A tyrosine on one of the target's helices lies among lysines, close to a nonpolar patch of leucine and phenylalanine side chains. The target is a bacterial protein containing a ParE-like toxin domain, and the binder is a nanobody. Nothing here has been measured in a laboratory: all structures and effects on binding are computed predictions.

The target sequence is MKLVFTEKFKKDYKKLSPAIQRQTDKKLKFFAEKPFHTSFRIKKMQSKVGIYEASINMQYRFLFQIDGSTCILLRIGKHNILEK

The starting nanobody is DVQLVESGGGLVQAGGSLRVSCAASGRTFSINAMGWFRQAPGKEREFVAAIIWFIGVTYYADSVKGRFTISRDSAKNTVYLQMNSLKPEDTAVYYCAAESDDTDSDPHDERYYQYWGQGTQVTVSS

Predicted complex (target, then binder):
């Protein structure tokens, strides 16, 4: 799975603490290898067609969409910030 | 375990451009980030720019934002610093650095980096 990181995702990443950034790095490397692993707890977003949510840890999530064999990472943040 | 070699330094007139490169060798698969620092005579070494290797997030010192661009070529294990609109105060030895361990520091802090090159001189004349 090829990952593409949007500028908005990168801006979100910069707001994370160093510890969460390191967890994100490790999780996203794993996600690129095994995107459907159960630990990601992937869900479709109810409010946004074609957008999925996956877990970094208990509190932090990222949003993505799939375009062919490419996964486009859109946002990262706490669960309550990413909800509408 | 990681060796860093800078190149591309030199003498350039104010307002000019220069690109410096840093090639990594050895255990390069362990590199999580690379950065550039600089040290002018009689001053402490200061942060210039950094890039997070996997995701491509970049950081810049305020003094170089909009003029300098850090980039990477993953196939060559090489990081670049494109320096535009150069000023005499940019004159310094530019050091490449690499981070390969988990640390408590962030990319702006030189303690974040475990591997350092020997530096390349950049001189900007009036």
């Amino acid at each position: 799975m090829k990952l593409v990181f949007t500028e908005k995702f990168k801006k979100d990443y910069k707001k994370l603490s160093p510890a969460i950034q390191r967890q994100t790095d490790k999780k996203l490397k794993f996600f690129a290898e095994k995107p459907f692993h159960t630990s990601f707890r992937i869900k479709k977003m109810q409010s946004k067609v074609g957008i999925y949510e996956a877990s970094i840890n208990m509190q932090y999530r990222f949003l993505f969409q799939i375009d062919g064999s490419t996964c486009i990472l859109l946002r990262i943040g706490k669960h309550n910030i990413l909800e509408k | 375990d990681v060796q860093l070699v800078e190149s591309g330094g030199g003498l350039v007139q104010a307002g000019g451009s220069l690109r410096v490169s840093c090639a990594a060798s050895g255990r390069t698969f362990s590199i999580n980030a690379m950065g550039w620092f600089r040290q002018a005579p009689g001053k402490e070494r200061e942060f210039v720019a950094a890039i997070i290797w996997f995701i491509g997030v970049t950081y810049y010192a305020d003094s170089v934002k909009g003029r300098f661009t850090i980039s990477r070529d993953s196939a060559k294990n090489t990081v670049y610093l494109q320096m535009n609109s150069l000023k005499p105060e940019d004159t310094a030895v530019y050091y490449c650095a690499a981070e390969s361990d988990d640390t408590d520091s962030d990319p702006h802090d030189e303690r974040y980096y475990q591997y350092w090159g020997q530096g390349t001189q950049v001189t900007v004349s009036s």

Numbering runs sequentially along each chain, without an antibody scheme. At the start, the binder's CDR2 loop rests Ile55 and Val57 against that tyrosine, the target's Tyr13, with Phe54 on the target's Leu3, Leu28 and Lys29. In CDR3, Asp102 and Thr103 meet the target's Lys26 and Arg22. Every substitution is in the binder, and each round starts from the best design so far and is compared with it.

Which direction does predicted binding move with T103V? It stays about flat. In CDR3, Val103 makes the same backbone hydrogen bond to the target's Arg22 as threonine did, which suggests that the hydroxyl is dispensable. The starting design stays in place.

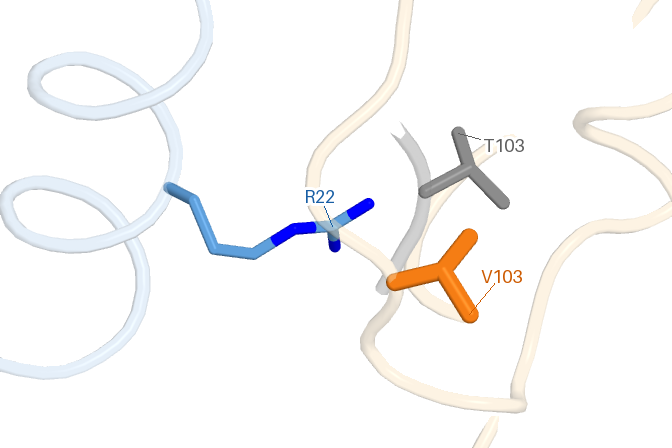
T103V is shown near the target's Arg22, with the old side chain gray, the new one orange and target residues blue. These views use one predicted model apiece and draw its polar contacts as dashes; the text follows the consensus of the predictions, so the two can differ.

Is Y59P with T103W expected to enhance or reduce affinity? It is expected to reduce it greatly. Tyr59 in CDR2 lay against the target's Lys14 and Thr103 bonded to its Arg22, but the variant cannot be placed reliably on the target. Proline may distort the backbone, or tryptophan may be too bulky. Neither is kept.

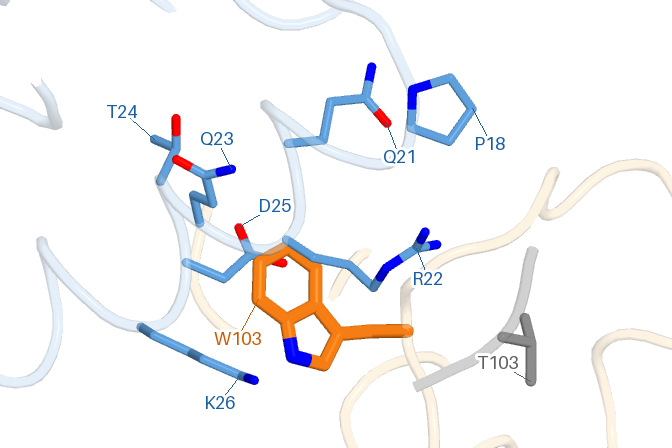
T103W is overlaid on the earlier design's pose, beside the target's helix from Pro18 to Lys26.

How does F54L fare in the predictions? It fares better and is carried forward. Leu54 keeps the target's Leu28 and Lys29 and trades its Leu3 for Phe5. Elsewhere, the binder's Ile52 reaches the target's Tyr13, Ile55 reaches its Phe9, and the binder's Phe29 gains a backbone hydrogen bond to the target's Lys29. A smaller nonpolar side chain may let CDR2 settle more closely into the patch.

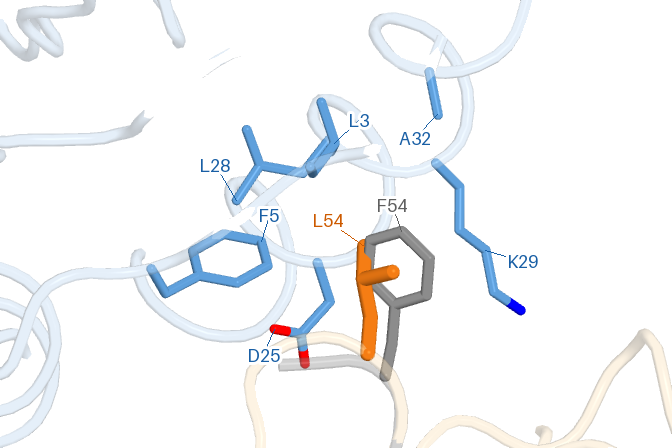
F54L is shown among the target's Leu3, Phe5, Leu28 and Lys29.

Does L54I with G56N make the nanobody a weaker predicted binder? Yes, so Leu54 and Gly56 stay. Ile54 touches the target's Asp25 and Leu28, giving up Phe5 and Lys29, while Asn56 only grazes its Lys10, as glycine did. The binder's Tyr59 gains a hydrogen bond to the target's Gln21, but Ile52, Ile55 and Tyr59 all lose packing. Either isoleucine's branching near the backbone or the loss of a flexible glycine could unsettle the loop.

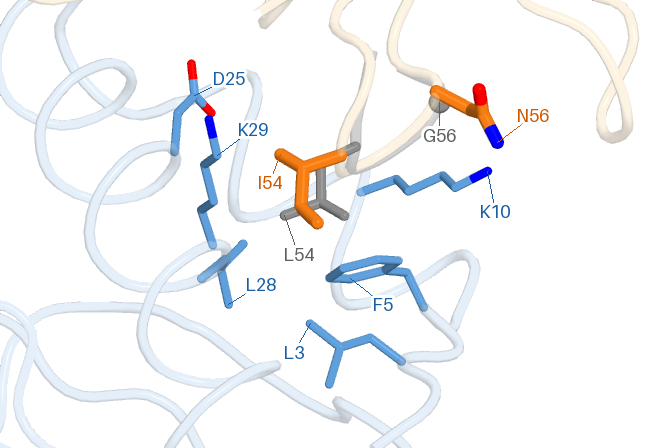
L54I and G56N are shown with the target's Phe5, Lys10, Asp25, Leu28 and Lys29.

Might N32D with D101Q weaken predicted binding? Yes, it does, and the pair is dropped. In CDR1, Asp32 turns a hydrogen bond with the target's Lys29 into a salt bridge, while position 101 in CDR3 has no lasting contact either way. The contacts do not explain the loss, though an exposed salt bridge often gains little because both charges must shed water.

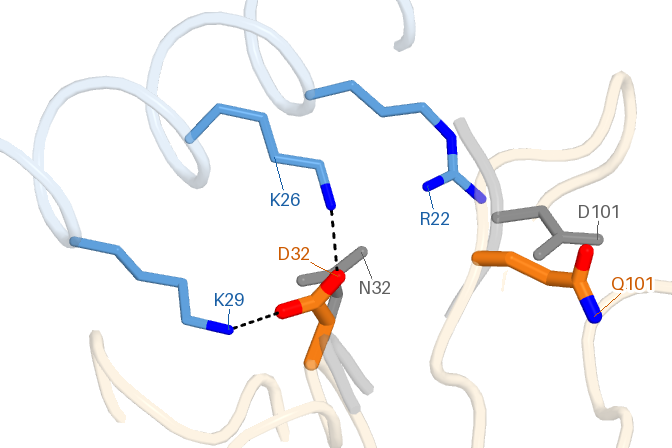
N32D and D101Q are shown with the target's Arg22, Lys26 and Lys29.

Which way does modelled binding move with E99N and P107V? Upward, and both are kept. Neither CDR3 position holds a steady contact with the target before or after, but the binder's Tyr59 gains a hydrogen bond to the target's Gln21. The benefit may come indirectly through loop shape, and cannot be assigned to either substitution alone.

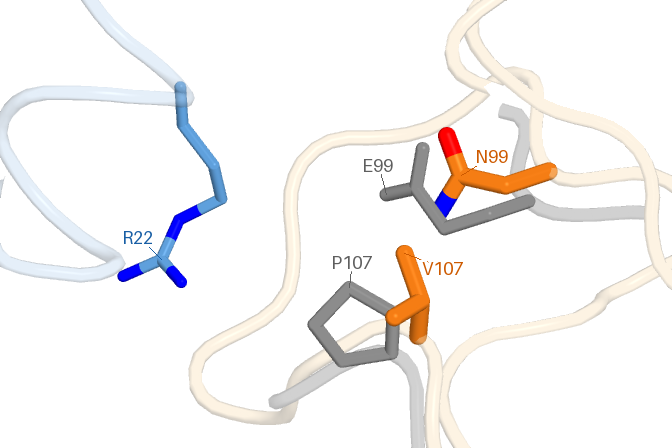
E99N and P107V are shown with the target's Arg22.

Is L54W with I55F expected to raise or lower affinity? It is expected to lower it sharply, and both are discarded. Leu54 and Ile55 together covered the target's Phe5, Phe9, Tyr13 and Leu28, whereas the variant has no dependable bound arrangement. Adjacent aromatic rings are probably more than this patch can accommodate.

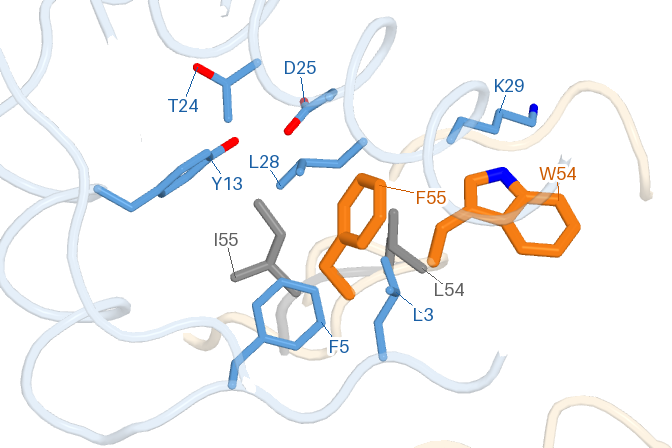
L54W and I55F are shown against the target's Leu3, Phe5, Tyr13, Leu28 and Lys29.

How does the variant with I55L and D102Q compare in predicted binding? It does worse and is set aside. Leu55 holds the target's Phe5, Phe9 and Tyr13 but loses Leu28. Neutral Gln102 gives up the packing and salt bridge with the target's Lys26 and merely brushes Arg22. Either loss could account for the decline.

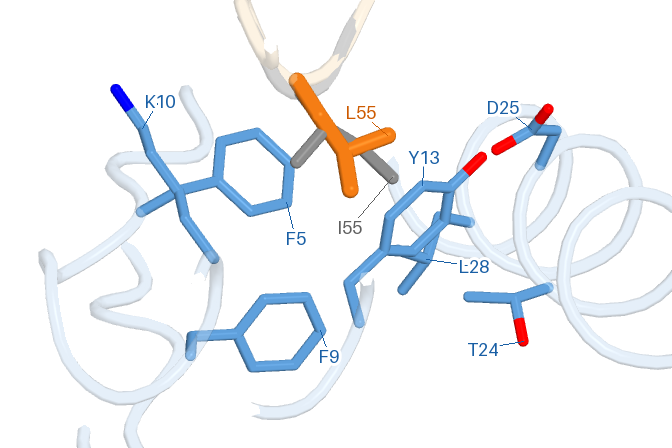
I55L is shown among the target's Phe5, Phe9, Tyr13 and Leu28.

Does S100A make this a weaker binder in the model? No, a stronger one, and Ala100 is kept. This CDR3 position has no stable contact with the target as either residue, yet the binder's Ser30 in CDR1 gains a backbone hydrogen bond to the target's Lys29. Removing the hydroxyl may alter how the loops sit together.

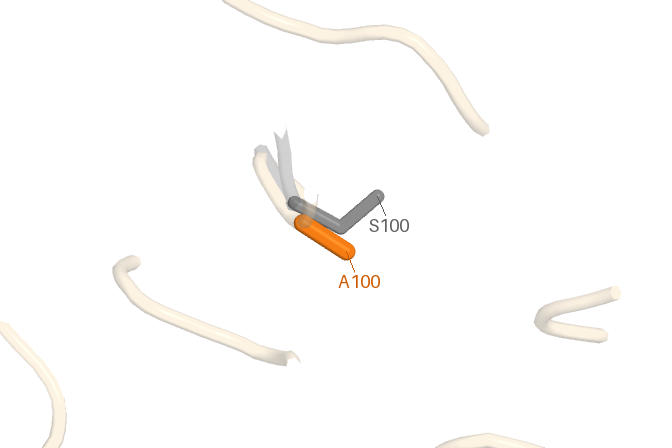
S100A is shown with no target residue close enough to draw.

Would D106G leave the nanobody with weaker predicted binding? Yes, so it is not adopted. Asp106 in CDR3 rested against the target's Pro18, and glycine has no side chain to do so. Lost packing is a likely cause, perhaps along with a floppier loop.

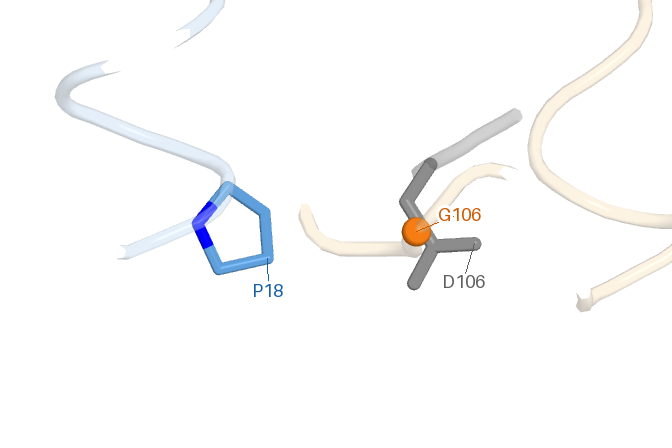
D106G is shown beside the target's Pro18.

Where does predicted binding go with Y59D and S105K? Far downward, and neither is kept. Tyr59 lay along the target's Lys14 and hydrogen-bonded to its Gln21, while the short Asp59 holds neither. Lys105 retains serine's backbone bond to the target's Arg22 but brings a like charge near it. The missing tyrosine is the visible loss, although repulsion may contribute.

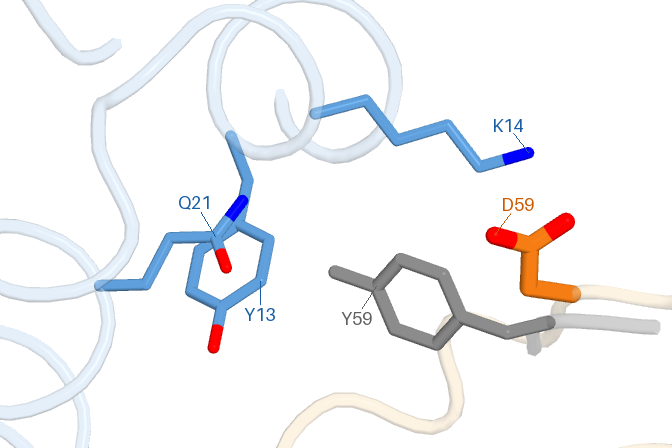
Y59D is shown with the target's Tyr13, Lys14 and Gln21.

Is F29S expected to enhance or reduce affinity? It is expected to do neither, and Phe29 stays. The backbone hydrogen bond from this CDR1 position to the target's Lys29 survives with serine, so the phenyl ring itself seems to add little.

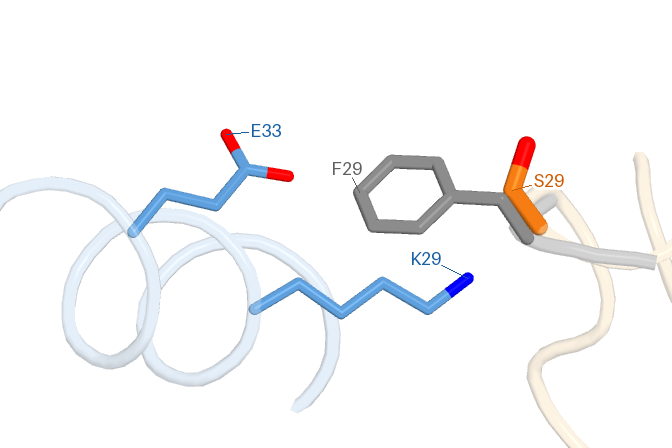
F29S is shown near the target's Lys29 and Glu33.

How does I52H with V57W fare in the model? It fares far worse and is dropped. The binder's Ile52 and Val57 both pressed on the target's Tyr13, with Val57 also against Lys10 and Lys14. The variant yields no trustworthy placement, perhaps because a polar histidine or a bulky tryptophan fits poorly around the tyrosine.

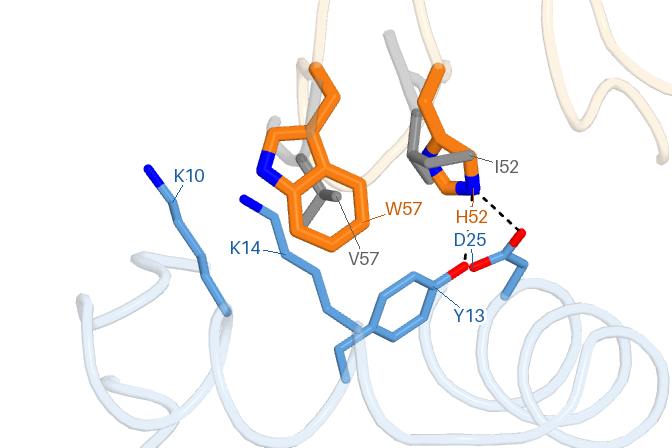
I52H and V57W are shown with the target's Lys10, Tyr13, Lys14 and Asp25.

Does I31P with L54F weaken predicted binding? Yes, and the pair is not retained. Phe54 adds the target's Leu3 to leucine's contacts, and the binder's Asp104 gains a salt bridge to the target's Arg22. However, binder positions 29, 30 and 31 lose their backbone bonds to the target's Lys29, and Ser105 loses its bond to Arg22. Proline may disrupt CDR1, and phenylalanine has already done less well than leucine at 54.

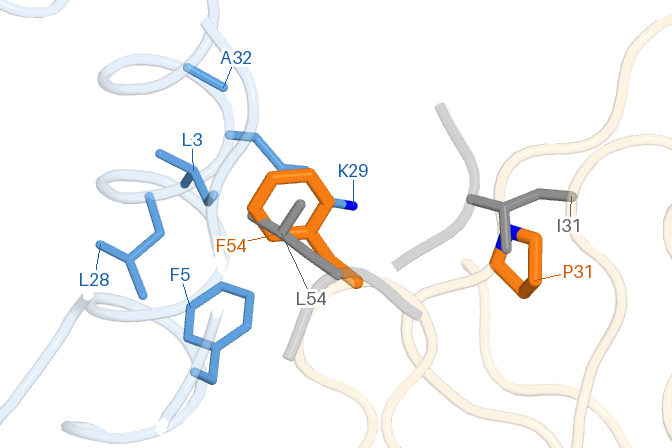
I31P and L54F are shown with the target's Leu3, Phe5, Leu28 and Lys29.

Might T58N with Y112I make a weaker predicted binder? Yes, a much weaker one, so both are left behind. Asn58 in CDR2 preserves the backbone bond to the target's Lys14, and Ile112 in CDR3 loses only tyrosine's faint touch on its Asp25. So small a change in contacts does not explain the drop; one of the original residues may support the binder's own structure.

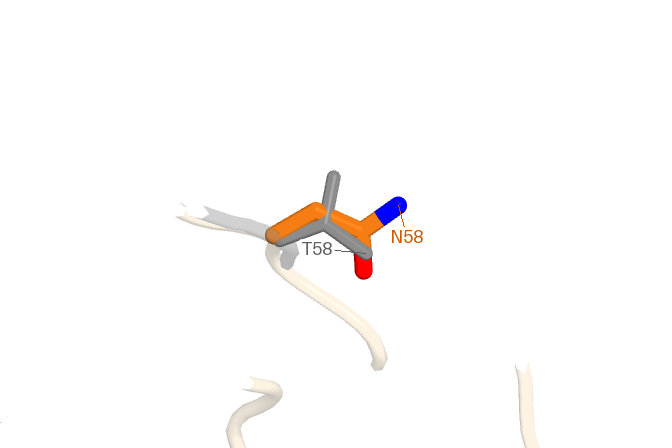
T58N is shown with no target residue near enough to draw.

Which direction does computed binding take with G56W? Downward, so Gly56 remains. Glycine skimmed the target's Lys10, and tryptophan finds no steady partner. The CDR2 turn may need glycine's backbone freedom, which would also fit the decline in the round that included G56N.

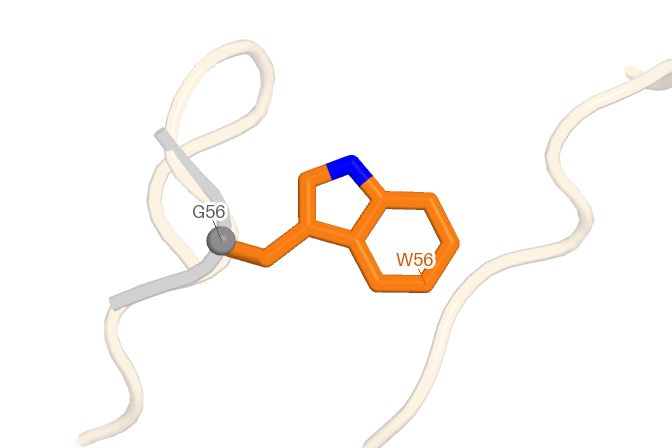
G56W is shown with no target residue in drawing range.

Is F29Y with D106W expected to enhance or reduce affinity? It is expected to enhance it, and both are kept. Tyr29 retains the backbone bond to the target's Lys29 and adds a hydrogen bond to its Glu33, presumably through the new hydroxyl. Where aspartate touched only the target's Pro18, Trp106 spreads over Pro18, Gln21 and Arg22 and hydrogen-bonds to Gln21. These gains appear to outweigh the lost backbone bonds from the binder's Ser30 and Ile31 to the target's Lys29, though neither substitution is tested alone.

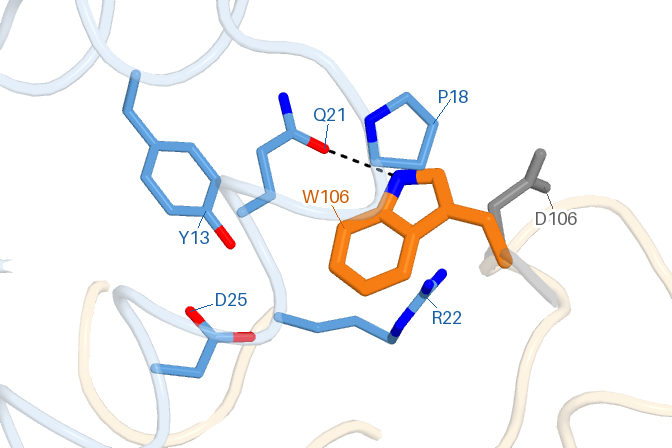
D106W is shown with the target's Tyr13, Pro18, Gln21, Arg22 and Asp25.

The best design overall carries F29Y, F54L, E99N, S100A, D106W and P107V. It is predicted to bind far better than the start, with a confidently modelled interface.

Its sequence is DVQLVESGGGLVQAGGSLRVSCAASGRTYSINAMGWFRQAPGKEREFVAAIIWLIGVTYYADSVKGRFTISRDSAKNTVYLQMNSLKPEDTAVYYCAANADDTDSWVHDERYYQYWGQGTQVTVSS

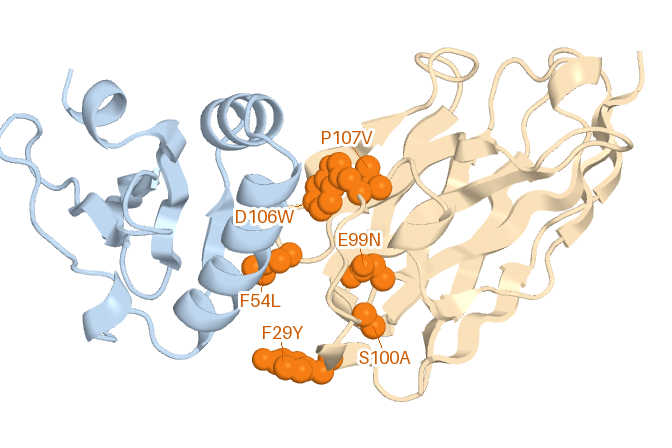
The final complex is shown with the target pale blue, the binder pale orange and the side chains that differ from the start as orange spheres.

The predictions favor a compact, nonpolar CDR2 against this target. The binder's Leu54 and Ile55 cover the target's Phe5, Phe9, Tyr13 and Leu28, while Ile52 and Val57 close around Tyr13. Glycine is preferred at binder position 56, and tyrosine at 59 spans the target's Lys14 and Gln21.

Around that core, the favored design has an acid at 102 for the target's Lys26, a broad aromatic at 106 for its Pro18, Gln21 and Arg22, and hydrogen-bonding side chains at 29 and 32 for its Glu33 and Lys29. Backbone bonds to the target's Lys14, Arg22 and Lys29 complete the interface, and Asn99, Ala100 and Val107 may help indirectly in CDR3.

The predictions argue against bulky rings at binder positions 52 and 54 through 57, proline at 31 or 59, and removing the side chain at 106, although much of that evidence comes from paired substitutions. They also give no support to adding acids simply because the site is rich in lysine and arginine.